Biochemist: The target is a bacterial HAD family phosphatase, and the binder is a 93-residue minibinder.

Target sequence: MYKAVLFDFDGIILQSAGTHARIWKEILLNEFDLEIDARDIYLDEGRPTTDIALSIFKKYNLEISHEEAHRIAEKKQAAYFNAKTPDFYPEAPGVVEYLKEKGILTAVVTGTRRANIDRVLTPHIKGLFNDFITAERYTNGKPHPEPFLNGAKHLGVDPQESIVVENAPLGVRAAKAAGAHVIAVCTTLSAEDLHEADEILPDFHALQVRFRELFD

Starting binder sequence: NEEREKLKKKLEKIALERLSEYLKEKGVDEFEFIDDVLDENEEGLEELKARFKFFDEDGDEKYAVLFVDEYGNTQLELFDKDWDHLEVKYIKN

In silico complex, binder last:
């Protein structure tokens, strides 16, 4: 029986992935006449921004120096900070409220620093979770299991008693390595891309239904 | 490699100096190193994440986490014993 749910933040609680992909597409088209697929960005979610730039150019059989990849990464990060703050997934608050009503402990587990997520958290959203495991709370990030192990530990549960909700391959790998039950949600990627998860659900509606099956 | 190890040592020194100075302003003279790691940040810069524990003037356990990028710019954060966020300070090199 599960006692806790550990949520990724970007791509699960916050609709940030599309904003990242849009900014990448604009920069690459404008500066390099390179048209990319948003999927190229979603697959690399969680990687350092310079590594994403290097990966894109390699994928398209183009050369780029590390120095120029870094310059592009800085430009992308600046554009993201100047962009409109992404919205929350509209279903996310209700799902977490439901879990709280059922006595299920919840935490956010993210590669982002606390100060960064505090910029987008409302008092309501912040109050829904029992804990926030941000980059400060661990040494080794995803795909290392430590972030999810810390989430379970600080909620006072075993990892095997935890469900992890993720949308990215690096996060799924981290959660599996932690020994949690992994539910992937296809908010950005397809089921094929998330095949290592224990369950793969198409959207938040399916997640709501699944949680009712587990906890009603 | 040897170049990254030299950078790590340099950034560790900066982290220690800035934490010591900051905590001294709060009446705290001692702190304990937990761990650190050198990795690329979201911008692709080499960055040290260094974690420390200390007890404040009232004897309450606190954590400090410093992110020091390769240029020496620092984000210093304080947390209480339950990892509730207390404070963030940005220090330019």
């Amino acid at each position: 029986m599960y006692k806790a749910v550990l949520f990724d933040f970007d791509g699960i609680i916050l609709q940030s992935a599309g904003t990242h992909a849009r900014i990448w597409k604009e920069i690459l088209l404008n500066e390099f006449d390179l048209e990319i697929d948003a999927r190229d960005i979603y697959l690399d979610e969680g990687r350092p921004t310079t590594d994403i730039a290097l990966s894109i150019f390699k994928k398209y059989n183009l050369e780029i120096s590390h120095e120029e990849a870094h310059r592009i990464a800085e430009k992308k990060q600046a554009a993201y900070f100047n962009a409109k703050t992404p919205d929350f997934y509209p279903e996310a608050p209700g799902v977490v409220e439901y879990l709280k009503e059922k006595g299920i402990l919840t935490a956010v587990v993210t590669g982002t620093r606390r100060a960064n997520i505090d910029r987008v958290l409302t008092p309501h959203i912040k109050g829904l979770f029992n804990d926030f495991i941000t980059a400060e709370r661990y040494t080794n990030g995803k795909p290392h299991p430590e972030p999810f192990l810390n989430g379970a530990k600080h909620l006072g549960v075993d990892p095997q008693e935890s469900i992890v909700v993720e949308n990215a391959p690096l996060g799924v790998r981290a959660a599996k390595a932690a020994g949690a039950h992994v539910i992937a949600v296809c908010t950005t990627l397809s089921a094929e891309d998330l095949h290592e998860a224990d369950e793969i659900l198409p959207d938040f509606h399916a997640l709501q239904v699944r949680f009712r099956e587990l906890f009603d | 490699n040897e170049e990254r190890e030299k950078l790590k040592k340099k950034l560790e020194k900066i982290a220690l100096e800035r934490l010591s100075e900051y905590l001294k302003e709060k009446g705290v003279d001692e702190f304990e190193f937990i761990d650190d790691v050198l990795d690329e940040n979201e911008e692709g810069l080499e960055e040290l994440k260094a974690r420390f524990k200390f007890f404040d003037e009232d004897g309450d356990e606190k954590y400090a986490v410093l992110f020091v990028d390769e240029y020496g710019n620092t984000q210093l954060e304080l947390f209480d014993k339950d990892w509730d966020h207390l404070e963030v300070k940005y220090i330019k090199n």

Structural biologist: All structures and binding outcomes here come from computer modelling, and none is measured.

Biochemist: What does D35G do to the binder?

Structural biologist: It is expected to be a stronger binder. In the first strand, D35 hydrogen-bonds to the target's loop residue T139 and rests against it, whereas glycine hardly reaches it. Elsewhere, binder E40 gains hydrogen bonds to target T49 and moves away from the like-charged D51, while binder H85 loses its contact with target R114. The benefit may come from that resettling. D35G enters the parent sequence, the design we build on and compare against.

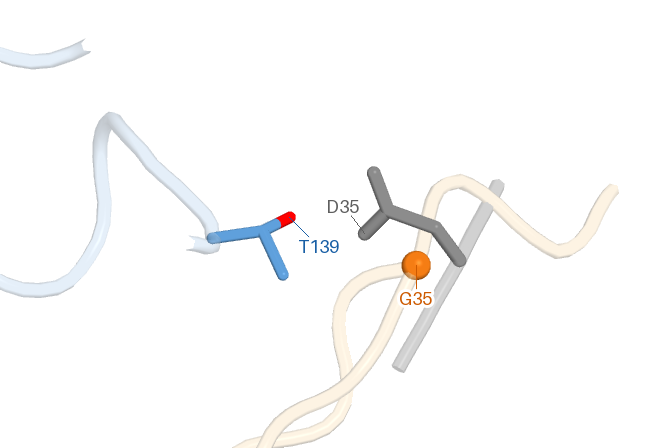
Binder substitution D35G beside target T139, with the old side chain in gray, the new one in orange and the target in blue. Each close-up shows one of several predicted models, with close polar atoms joined by dashes; the text goes by what most predictions agree on, which may be fewer bonds.

Biochemist: And G44P, in the second strand?

Structural biologist: That is a poorer predicted binder. G44 lightly brushes target H70, E74 and Q77. With proline the pose shifts: the ring meets target H66, and binder E40 loses its contacts with target P48 and T49, although binder H85 regains R114. Proline restricts the backbone and lacks an amide hydrogen, which probably suits this strand badly. Glycine stays.

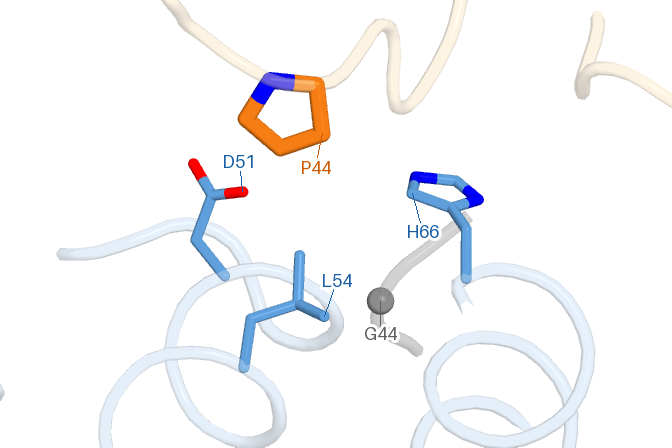
G44P with target D51, L54 and H66, the old binder laid onto the new pose.

Biochemist: What about reversing a charge with E77R?

Structural biologist: The variant is inferior by the score, so it is dropped. In the fourth strand, E77 lies against target E136 despite their shared charge. Arginine might seem a natural partner, but it only grazes E136 and A115. The hydrogen bond from binder Q75 to target R113 also disappears, as do the binder's E40 bond to target T49 and E42 contact with target F81. A positive charge near R113 may be unwelcome.

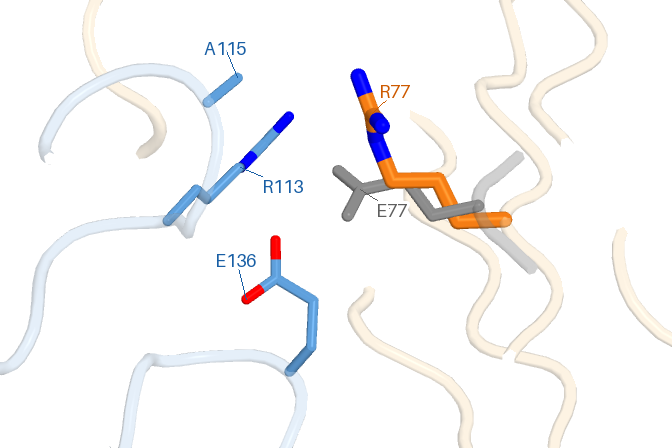
E77R with target R113, A115 and E136.

Biochemist: How does F67L fare?

Structural biologist: It is expected to be a much weaker binder. From the third strand, the F67 ring lies against target R113 and E136; with leucine, no reliable complex is predicted. Those long side chains probably need a broad, flat surface that a smaller, branched residue cannot supply. We keep phenylalanine.

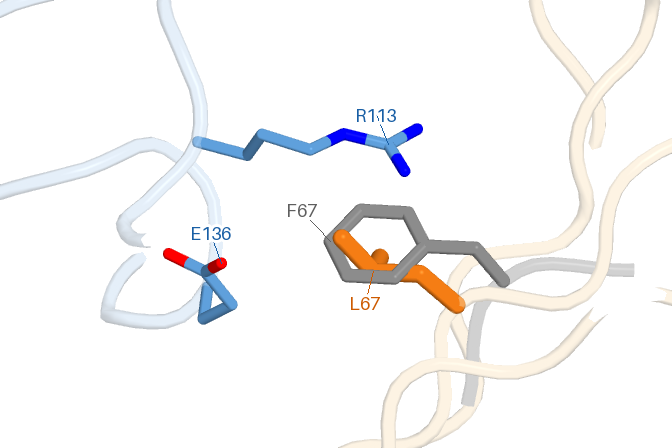
F67L with target R113 and E136.

Biochemist: What happens with D36Q/R51N?

Structural biologist: The pair is far inferior by the score, and neither is kept. D36, in the first strand, only skims target T139. R51, in the second, hydrogen-bonds to the backbone of target E136 and R137, lies along Y138 and T139, and also bonds to T139. The variant has no dependable placement. I suspect the loss of arginine's reach, but the two effects cannot be separated here.

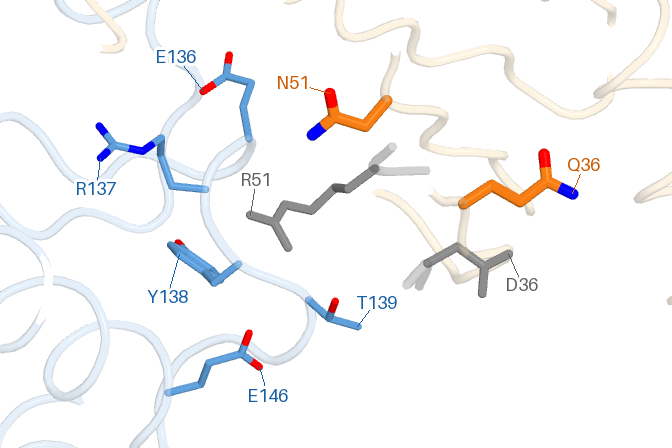
D36Q/R51N with target E136, R137, Y138, T139 and E146.

Biochemist: And V65Q, in the third strand?

Structural biologist: It is a much poorer predicted binder. V65 sits against target E136, and with glutamine the binding mode becomes uncertain. Valine favors strands and offers a compact nonpolar surface, so a longer, polar side chain may fit badly here. Valine remains.

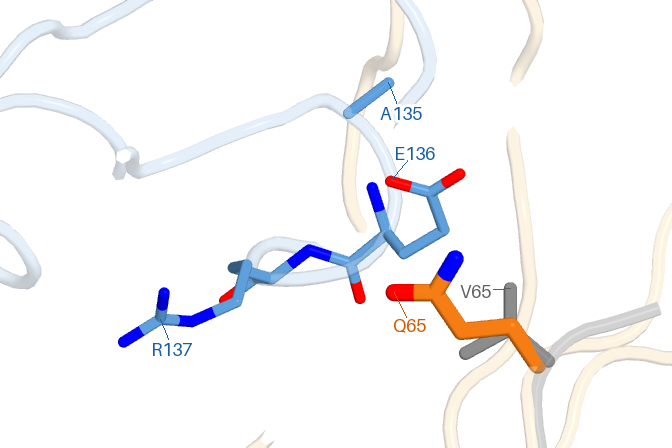
V65Q with target A135, E136 and R137, the variant laid onto the earlier design's pose.

Biochemist: What does Q75E give?

Structural biologist: A binder that is expected to be stronger. Q75, in the fourth strand, hydrogen-bonds to R113 on a target loop, and glutamate turns this into a salt bridge. The two side chains are almost the same shape, so the added charge attraction is the likely cause. The parent sequence now carries D35G/Q75E.

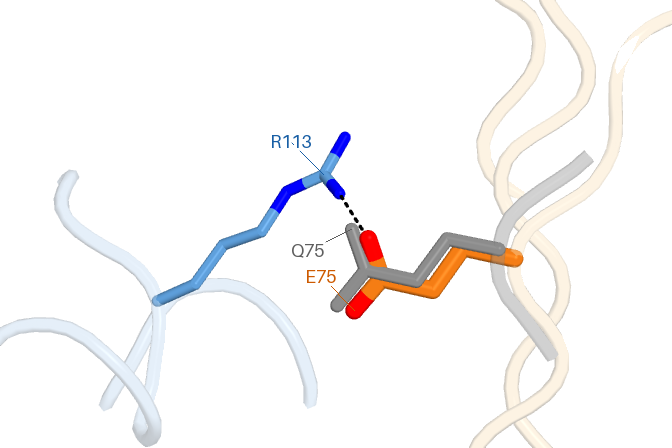
Q75E with target R113.

Biochemist: How about N73D, in the same strand?

Structural biologist: It is about level by the score. Neither asparagine nor aspartate makes a lasting contact with the target, so the extra charge seems to have no partner. It is not adopted.

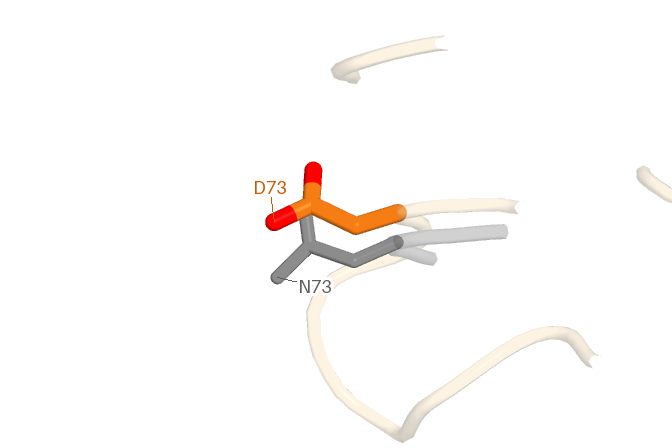
N73D, with no target residue close enough to be drawn.

Biochemist: And A50S?

Structural biologist: Predicted binding is essentially unchanged. This second-strand position has no stable contact with the target as either residue. Neighbors in a strand point opposite ways, so it probably faces away while binder K49 and R51 face the target. Alanine stays.

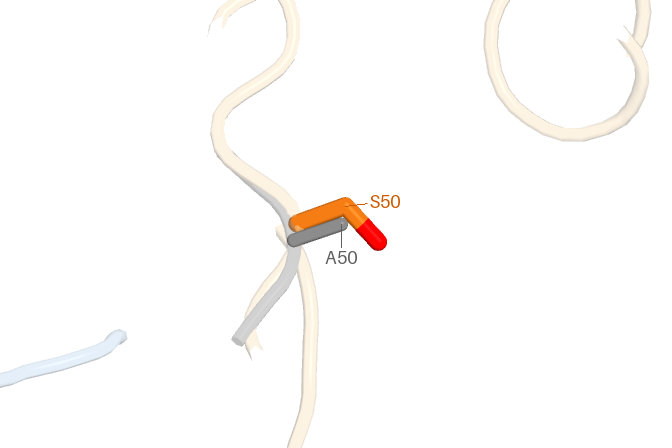
A50S, with no target residue near enough to be shown.

Biochemist: What does E40A do in the first strand?

Structural biologist: It is expected to bind about as well as the parent sequence. E40 touches target P48 and T50 and hydrogen-bonds to T49 and T50; alanine retains only the P48 contact. However, the backbones of binder E42 and G44 gain hydrogen bonds to target T49 and T50 respectively, and binder L45 meets target H70. These may compensate. We leave E40 in place.

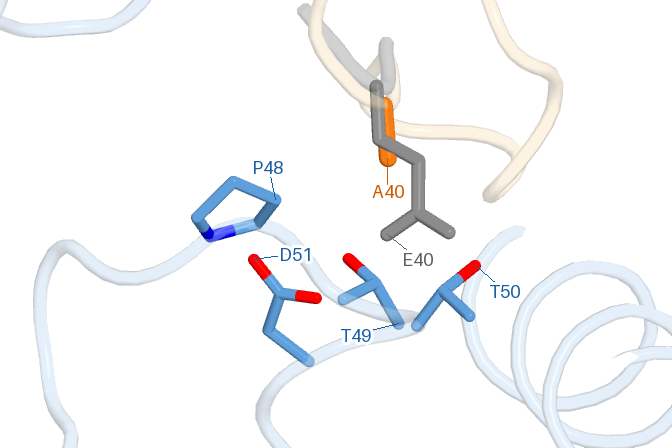
E40A with target P48, T49, T50 and D51.

Biochemist: And E40S at that position?

Structural biologist: It ties with the parent sequence by the score and is not taken up. Serine gives up the glutamate's hydrogen bonds and only brushes target P48 and D51, while the backbone of binder G44 again bonds to target T50. Both variants suggest that E40 is replaceable despite its extensive contacts.

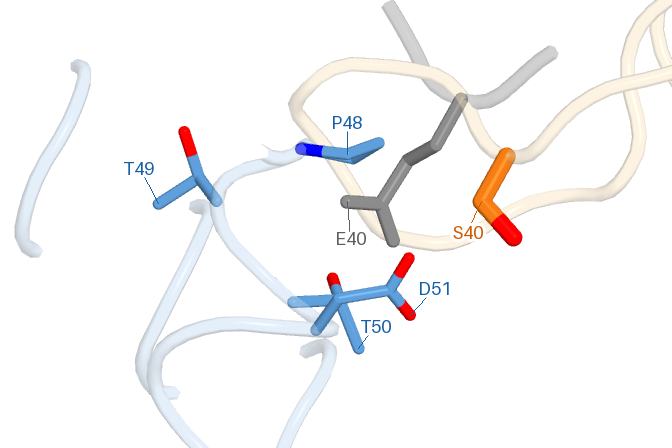
E40S with target P48, T49, T50 and D51.

Biochemist: What comes of F55I/H85E?

Structural biologist: This is a better predicted binder. Position 55, in the second strand, has no lasting target contact before or after, and loop position 85 only grazes target R114 either way. Elsewhere, binder E42 gains contact with target N116, and the backbone of binder W83 hydrogen-bonds to R114. An acid near that arginine could help, but the direct contacts do not explain the gain, and neither substitution can be credited alone. Both join the parent sequence.

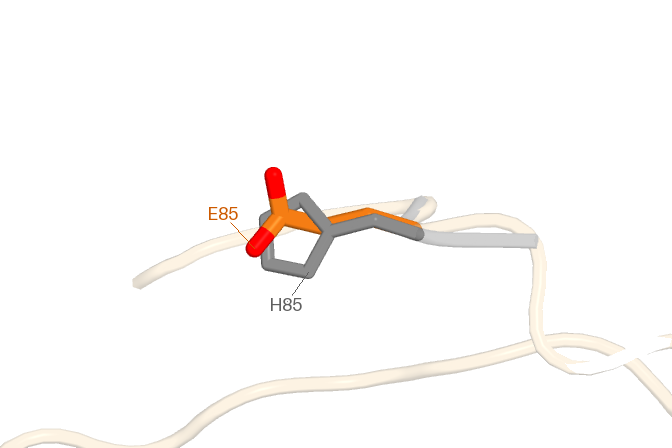
H85E, with no target residue close enough to be drawn.

Biochemist: How does V37L/E77N compare?

Structural biologist: It is neither superior nor inferior by the score. In the first strand, V37 rests on target T139, whereas leucine skims T139, N140 and G141. E77 by now forms a salt bridge with target R113 while lying against E136. Asparagine gives up both, and binder E75 comes near the like-charged E136. Losing an attraction and a repulsion together may roughly cancel, though V37L clouds that reading. Neither is retained.

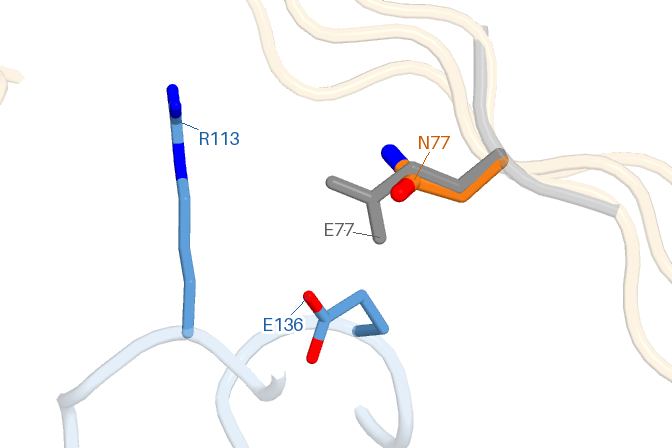
E77N with target R113 and E136.

Biochemist: What about W83Q, in a binder loop?

Structural biologist: It is expected to be a far weaker binder. Tryptophan covers target E136 and R137, and its backbone bonds to R114. Glutamine touches target H154 instead. The binder also loses the G44 bond to H70, the R51 bond to R137 and the V65 contact with E136, while its E42 finds target T112 and R113. The large ring seems to help seat the whole sheet, so it stays.

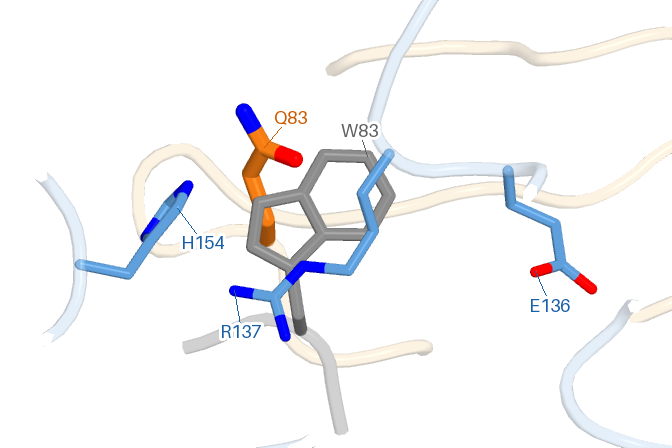
W83Q with target E136, R137 and H154.

Biochemist: What if the charge is conserved, as in R51K?

Structural biologist: The result is a much poorer predicted binder, and we discard it. Arginine's bonds to target E136, R137 and T139 give way to a complex that cannot be modelled with confidence. Charge alone is evidently insufficient. Lysine is shorter and lacks the flat guanidinium group, which can donate hydrogen bonds to several acceptors at once.

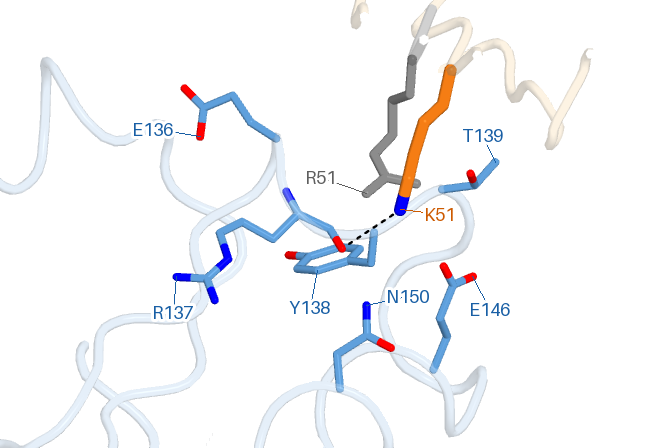
R51K with target E136, R137, Y138, T139, E146 and N150.

Biochemist: And K49V/E77H?

Structural biologist: That variant is far inferior by the score. K49, in the second strand, hydrogen-bonds to the backbone of target A135, Y138 and T139, while binder E77 pairs with target R113. After the change, no trustworthy arrangement emerges. Valine cannot make lysine's bonds, and E77 was dispensable in V37L/E77N, so K49V is the likelier cause, although histidine could contribute. Both are left out.

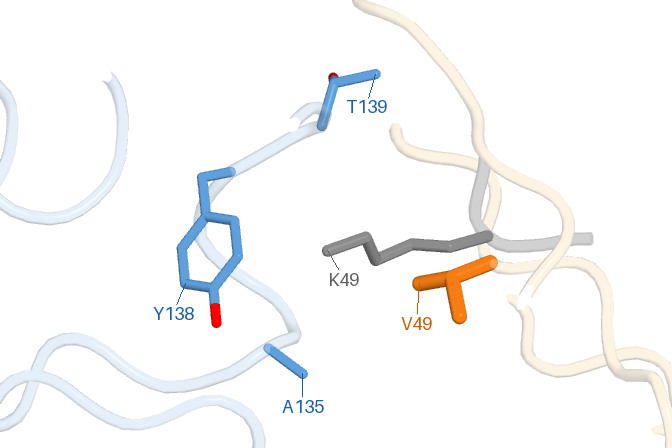
K49V with target A135, Y138 and T139.

Biochemist: What does R51L do?

Structural biologist: It is expected to be a much weaker binder, again with no settled position on the target. Leucine might mimic some of arginine's contact with target Y138 and T139, but its side chain cannot hydrogen-bond. Together with the lysine and asparagine variants, this suggests a need for arginine's length and bonding geometry. R51 stays.

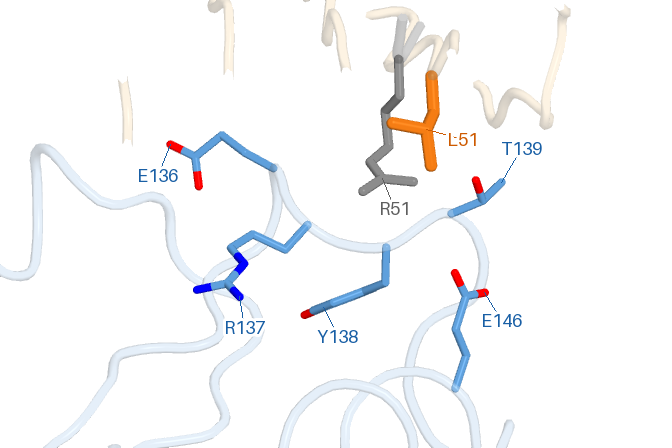
R51L with target E136, R137, Y138, T139 and E146.

Biochemist: And E42M, in the loop after the first strand?

Structural biologist: It is a comparable predicted binder. E42 touches target F81 and N116 and hydrogen-bonds to N116 and, through its own backbone, to Q77. Methionine only glances off Q77 and N116, and binder W83 loses its bond to target R114. These contacts apparently add little on balance, and the substitution is not kept.

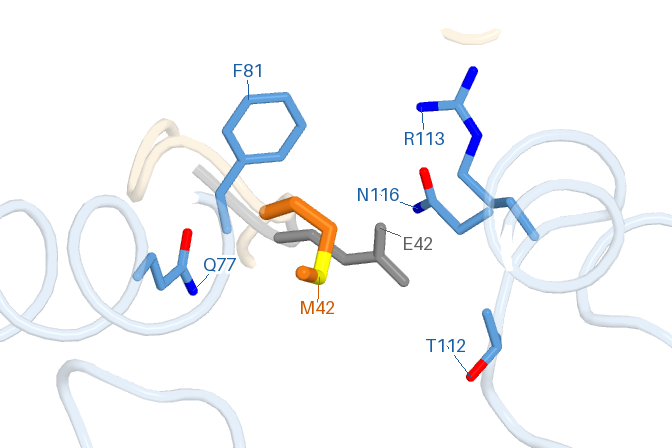
E42M with target Q77, F81, T112, R113 and N116.

Biochemist: Which design comes out best overall?

Structural biologist: The one carrying D35G/F55I/Q75E/H85E. It is a far better predicted binder than the starting design, and its interface is modelled with confidence.

Final binder sequence: NEEREKLKKKLEKIALERLSEYLKEKGVDEFEFIGDVLDENEEGLEELKARFKFIDEDGDEKYAVLFVDEYGNTELELFDKDWDELEVKYIKN

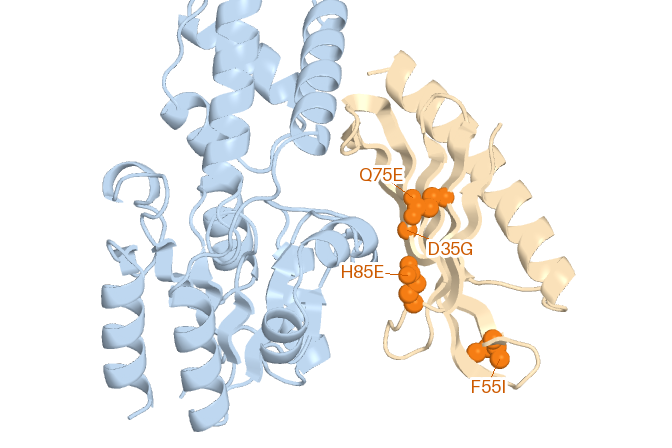
The whole final complex, with the target in pale blue, the binder in pale orange and the side chains that differ from the start as orange spheres.

Biochemist: So what does this target want from a binder?

Structural biologist: The predictions favor a sheet that grips the target from A135 to T139 and also engages R113. Binder R51 and probably K49 provide long hydrogen-bond donors that reach the target's backbone. The compact V65 and aromatic F67 and W83 surround target E136, with the rings extending to R113 and R137 respectively. An acid at binder position 75 joins binder E47 in pairing with R113. Glycine is favored over aspartate at 35, and I55 with E85 is favored as a pair.

The predictions argue against replacing R51, even with lysine, shrinking the rings at 67 or 83, or putting glutamine at 65, proline at 44 or arginine at 77. Binder positions 40 and 42 tolerate the substitutions tried despite their hydrogen bonds, as do 50 and 73, which have no lasting contact with the target.